The target was a bacterial transposase IS200-like domain-containing protein: MNTKTRYNPDKHHRRTIRMCGYDYAQEGLYFVTVCCRDRACLFGEIVDGEMILNPAGRMVEKCWLDIPKHFPHAVLHDYIIMPNHVHGIIELTDVVAGATNVRAKNFSPLQFRSPSKTIGSIVRGFKIGVTKWMRQNTDTFPVWQRNYYEHIIRNAESYGNIAEYIITNTARWQDDNLYIRINT

The starting design was a 64-residue minibinder: SSLEQLYYDFRFEVIANGGKVSKEYLEENRKEAKKLYEESGGDKESKEILKSVEKLAEKYLKKQ

In silico complex, binder last:
Amino acid sequence: MNTKTRYNPDKHHRRTIRMCGYDYAQEGLYFVTVCCRDRACLFGEIVDGEMILNPAGRMVEKCWLDIPKHFPHAVLHDYIIMPNHVHGIIELTDVVAGATNVRAKNFSPLQFRSPSKTIGSIVRGFKIGVTKWMRQNTDTFPVWQRNYYEHIIRNAESYGNIAEYIITNTARWQDDNLYIRINT
Amino acid sequence: SSLEQLYYDFRFEVIANGGKVSKEYLEENRKEAKKLYEESGGDKESKEILKSVEKLAEKYLKKQ
């Protein structure tokens, strides 16, 4: 897959190099990592280089895929649910497409649980949805490490490297620095 | 913690560059992580994070 097709310099690169875009935090491509507390492998296991989601992992994936329903300006790119963390690329737009979808009458902001303006709000909403399910369906608490981690993707080479990392992550799980065997 | 933030910043930089980071950068992160670990009092969580930094640095130092 040619990663340059997904990275559009007219949309993404210009915003990182121009002064007219005064709020870089709201638009662009973000590589995010959200980790389980103590690197606990809550979401399943890797078998022969493939991720096998358990019920919690399937719910995590559902919550991830639901992000645009709660945050219309968010566009999902590549992602992966690993046994103890989630990686993904989230694009934040100027809400042109999302605003069109949200302008339907009675598609009111009252249905949103938090402001959908920043990447931090999106990740928080995602983590809360998963935590709610885990509290209702398991004895696991807390679920997440307190922080999450983000990196702004500023060029096509970085986008390609990050996308490739995500796509190949399951095949290299035992060599991954987030890998942990369940402690005895 | 400062050590945890260093680890993720280091990790993201390595990933974003496709593993093509300088030997100097790798060694600087390992050194700073050890310093932050010692300043933290060396608890269990900090020790595991330090191990993660060292593993990441060694992986890419071998490739240099």

Every structure and binding outcome I describe was computed rather than measured.

The first mutant was Y8I, in the binder's first helix, where the tyrosine rested against target Y149. Should this swap be made, the prediction went, recognition of the target would deteriorate. The mutant could not be placed reliably, so I can only suggest that isoleucine was a poor substitute for a broad ring.

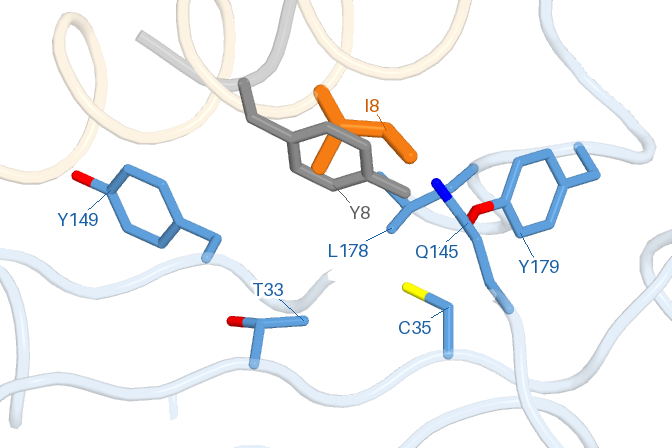
Here is Y8I, with the old side chain gray, the new one orange, and target residues, including Y149 and L178, blue. Each close-up shows one of several predicted models, with close polar atoms joined by dashes; the text follows the consensus of the predictions, so the two can differ.

I15Y, further along that helix, replaced an isoleucine nestled among target F31, I162 and Y165. With tyrosine present, the binder's hold was expected to loosen greatly. No dependable bound structure emerged; perhaps the ring was too large for this hydrophobic pocket.

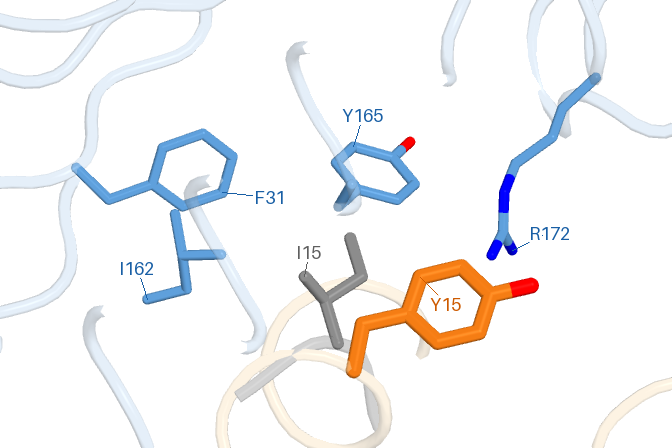
I15Y is shown with target F31, I162 and Y165.

F12H changed a first-helix phenylalanine that touched target F31, T33, Y149, E150 and H151. My read of the prediction was a probable gain in affinity, and this mutant became the current lead. Histidine hydrogen-bonded to target T33 and kept the other contacts, apparently satisfying a polar neighbor while still offering a flat ring.

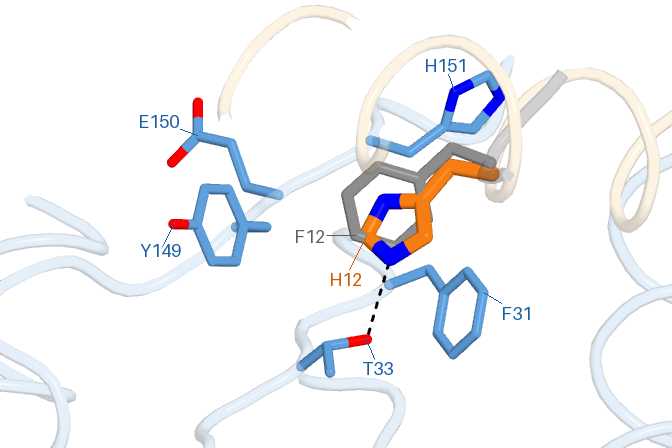
F12H appears among target F31, T33, Y149, E150 and H151.

On that background came Y8R, at a tyrosine that now lay against target C35, Y149 and L178. The swap was predicted to weaken binding sharply. Its contacts were uncertain, but a flexible, charged chain plausibly suited this largely nonpolar patch poorly.

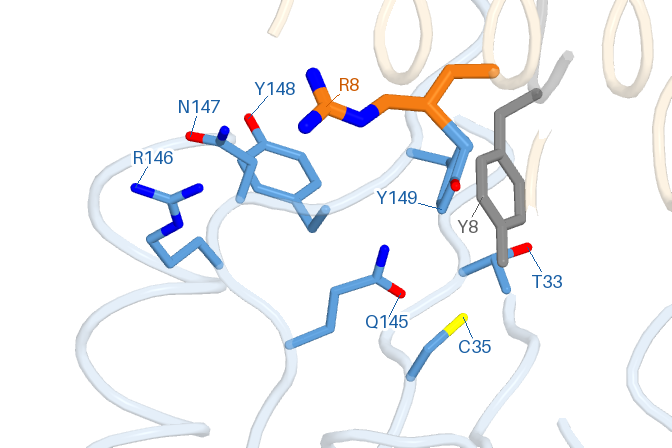
Y8R is drawn with target residues including C35, Q145 and Y149.

Y8N put a small amide in place of the same ring, beside target C35, Y149 and L178. This mutant was expected to bind far less avidly than the current lead. Of those partners, asparagine kept only Y149, adding a hydrogen bond to it. Binder Y7 also gained a bond to the backbone of target N177, while binder E4 stopped packing against target Y149. The new bonds seemingly could not repay the lost packing.

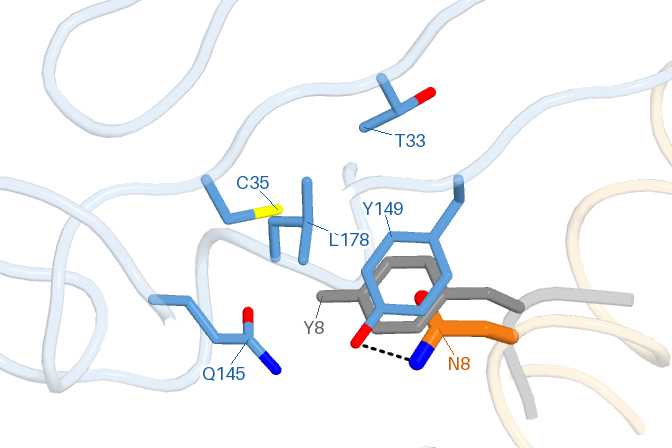
Y8N is shown near target C35, Y149 and L178.

Over in the binder's third helix, L56N replaced a leucine that only grazed target N177. Were this swap made, predicted recognition would deteriorate. Asparagine brushed the same residue, and binder Y8 gained a hydrogen bond to target R39, but binder S52 lost its backbone hydrogen bond with target N177. The cost may therefore have been indirect.

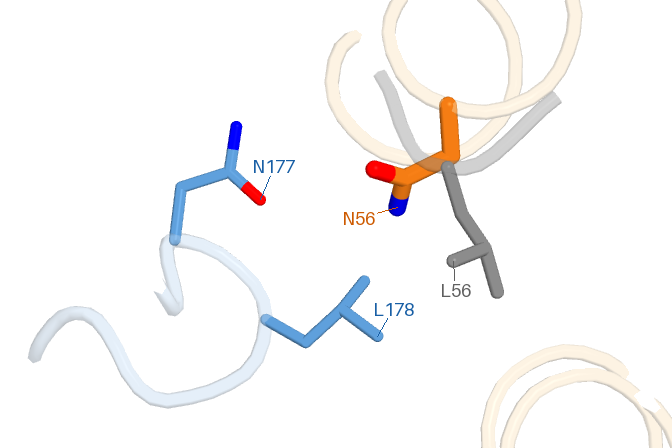
L56N appears beside target N177 and L178.

Y8I then returned, this time alongside H12, removing the ring that met target C35, Y149 and L178. With isoleucine there, the modelled hold loosened greatly. There was no trustworthy arrangement to inspect, though the result suggested that hydrophobic character alone could not replace tyrosine's shape and reach.

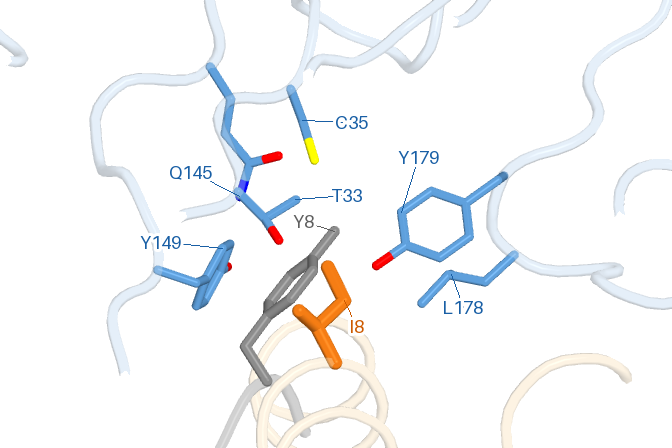
Y8I is pictured with target residues including C35, Y149 and L178.

A16L enlarged a first-helix alanine that sat against target H151 and I162 and made backbone hydrogen bonds with target S158 and N161. I read the calculation as a probable large loss in affinity. The binding geometry was unresolved; I suspect the helix lay too close to the target to admit leucine.

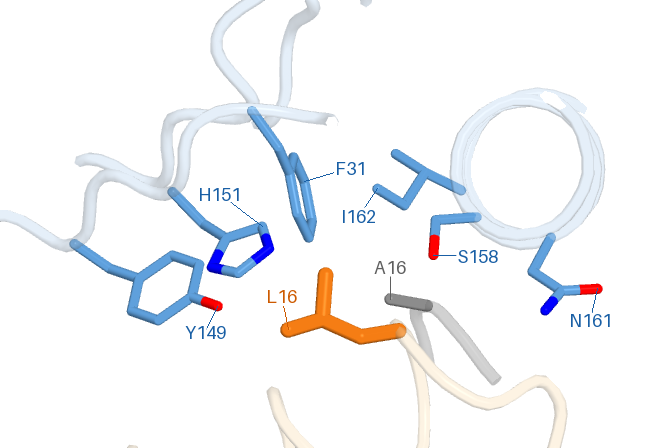
A16L is shown with target H151, S158, N161 and I162.

A16Y put an aromatic ring where that alanine met target H151 and I162. It was predicted to weaken binding severely. This mutant found no convincing placement either, and crowding was again the likely reason.

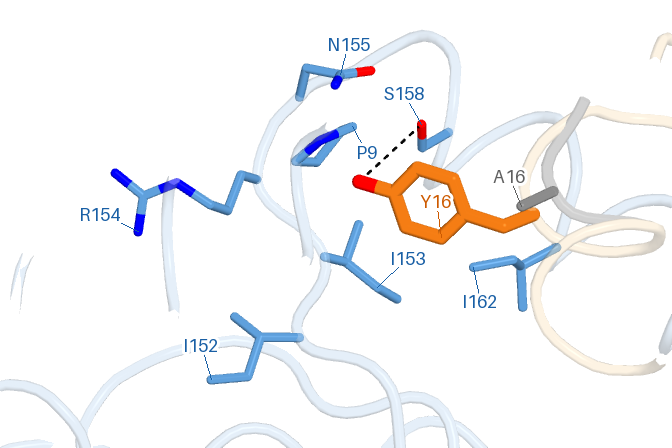
A16Y is drawn with target residues including R154, S158 and I162.

I15N made the binder's contact with target F31, I162 and Y165 polar. The mutant was expected to bind much less avidly than the current lead. Its contacts could not be assigned, but burying an amide among nonpolar groups is generally costly. Taken with I15Y, this suggested that both size and hydrophobicity mattered.

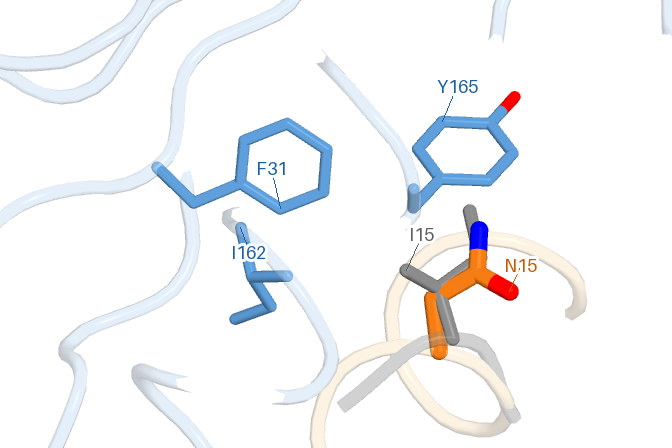
I15N appears among target F31, I162 and Y165.

H12I removed the histidine that hydrogen-bonded to target T33 and leaned on target F31, Y149, E150 and H151. Should isoleucine take its place, the calculation said, recognition would deteriorate. The new side chain kept only target F31 and H151, and the binder shifted, losing contacts from its E4 and Y8. A branched hydrocarbon apparently did only part of the ring's job.

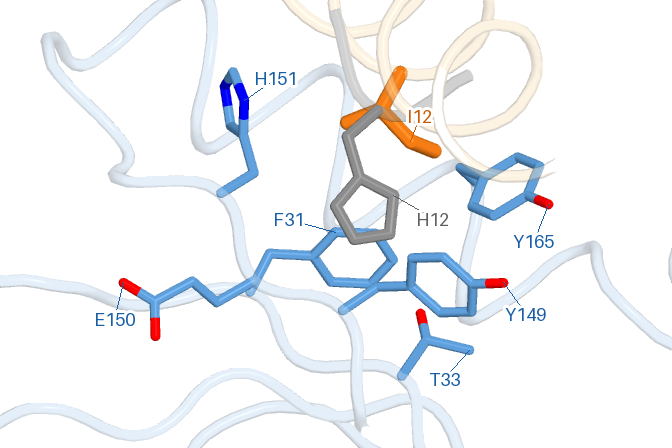
H12I is shown with target F31, T33, Y149 and H151.

H12T offered a small hydroxyl-bearing side chain in place of that same ring and its bond to target T33. With threonine present, the predicted hold loosened greatly. It touched only target H151, and was probably too short to span the site.

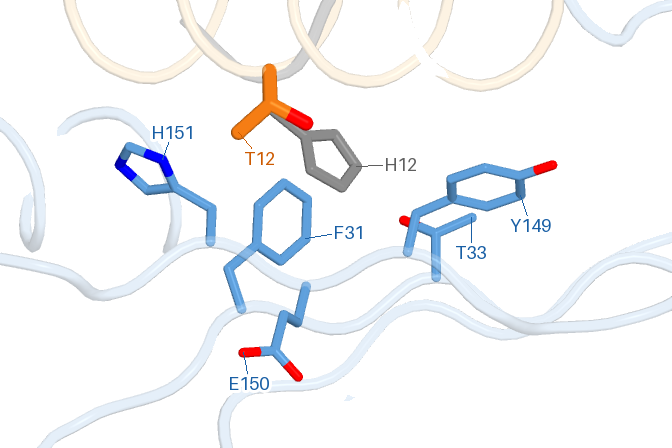
H12T is pictured beside target F31, T33 and H151.

A16V was a more modest enlargement of the alanine facing target H151 and I162. My read of this prediction was a probable steep loss in affinity. Valine kept both neighbors, but the binder moved and the backbone bond with target S158 disappeared. Binder E4 and Y8 left target Y149, with Y8 turning to target Q145. Even valine seemed large enough to displace the helix.

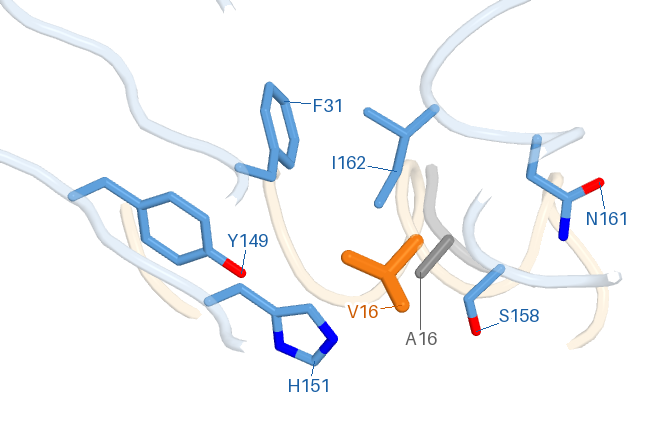
A16V appears with target H151, S158, N161 and I162.

E48R reversed the charge of a third-helix glutamate that had no consistent contact with the target. The swap was predicted to strengthen binding, and it joined F12H in the current lead. Arginine lay against target R39 despite their like charges, which hardly explained the gain. Elsewhere some packing was lost, while binder Y7 hydrogen-bonded to target N177 and binder E13 formed a salt bridge with target R154, so the benefit may have been indirect.

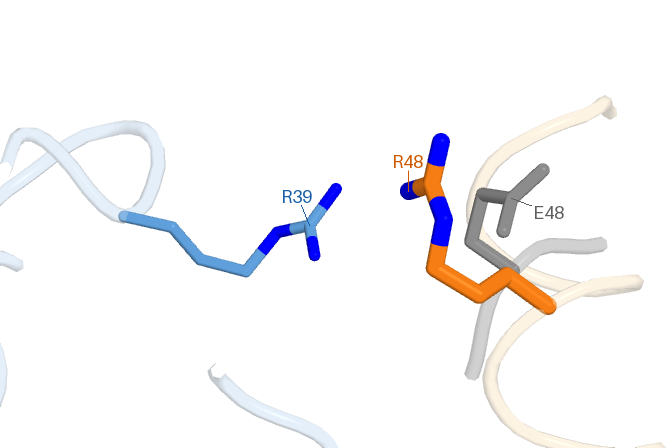
E48R is shown beside target R39.

H12Q exchanged the ring touching target F31, Y149 and H151, and bonding to target T33, for a flexible amide. This mutant was expected to bind far less avidly than the current lead. Glutamine lost target T33 and Y149 and bonded to the backbone of target E150 instead; binder E13 also lost its salt bridge. Hydrogen bonding without the ring was apparently insufficient.

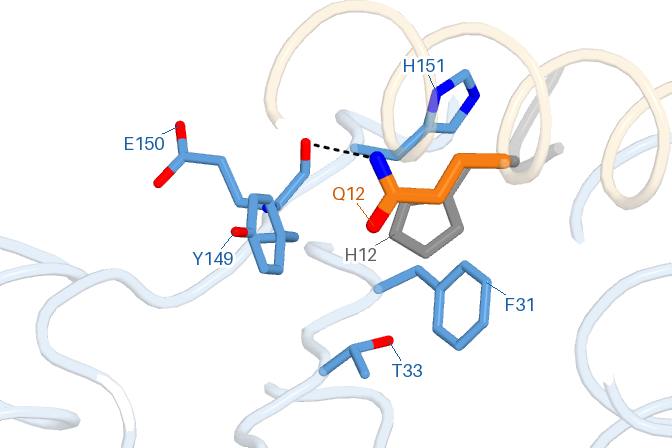
H12Q is drawn among target F31, T33, Y149, E150 and H151.

I49N replaced a third-helix isoleucine with no lasting partner on the target. Once this swap was made, computed recognition improved, and the mutant became the current lead. Asparagine hydrogen-bonded to target R39, plausibly giving that charged group a better neighbor than a hydrocarbon. Other contacts changed too: binder Y8 took over from E4 in bonding to target Q145, binder Y7 met target L178, and binder E13 lost its salt bridge.

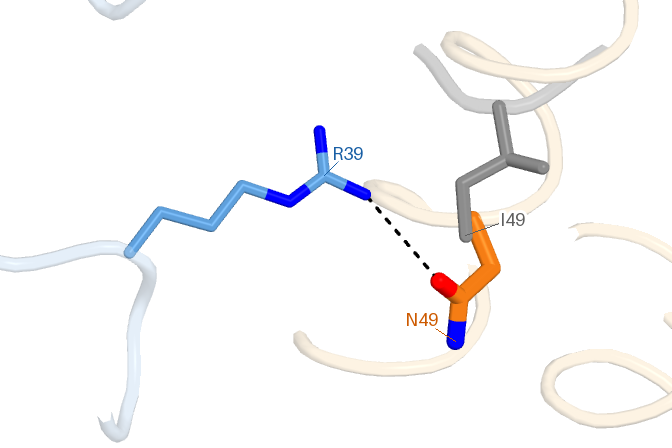
I49N appears next to target R39.

R48K changed the binder arginine that by now formed a salt bridge with target D38 while lying against target R39. With lysine present, the hold was predicted to loosen. Lysine stayed beside target R39 but lost the bridge, and binder N49 lost its hydrogen bond. Arginine's broad, far-reaching head group probably mattered beyond its charge.

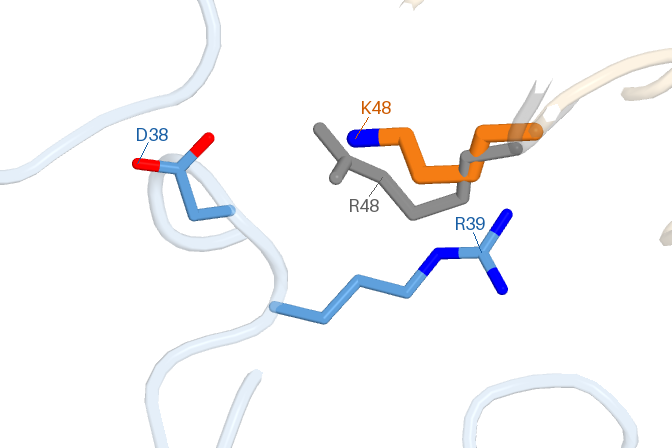
R48K is shown with target D38 and R39.

The best design overall carried F12H/E48R/I49N and was predicted to bind far better than the start, with a confidently modelled interface: SSLEQLYYDFRHEVIANGGKVSKEYLEENRKEAKKLYEESGGDKESKRNLKSVEKLAEKYLKKQ

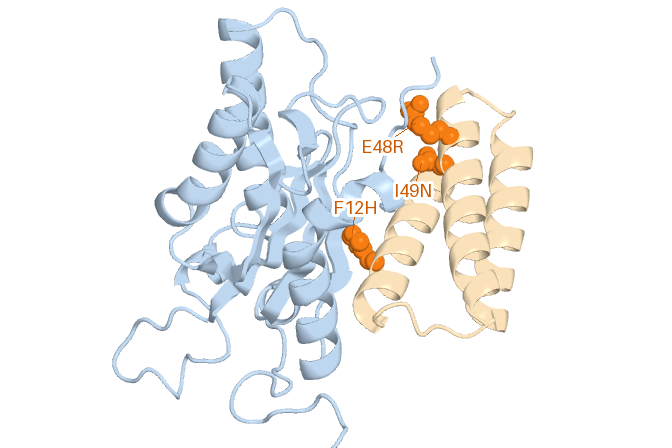
The whole complex has the target in pale blue, the binder in pale orange, and the F12H/E48R/I49N side chains as orange spheres.

So what did this target want? The predictions favored a first helix carrying most of the interface: tyrosine at binder position 8 against target Y149, histidine at 12 to combine ring packing with a bond to target T33, isoleucine at 15 in the hydrophobic pocket, and little alanine at 16. Binder R11 also made a salt bridge with target D176, though it was never varied.

On the binder's third helix, they favored arginine at 48 and asparagine at 49, facing target D38 and R39, and leucine over asparagine at 56. They argued against removing the rings at binder positions 8 and 12, putting a bulky ring or an amide at 15, enlarging 16, or treating lysine as equivalent to arginine at 48.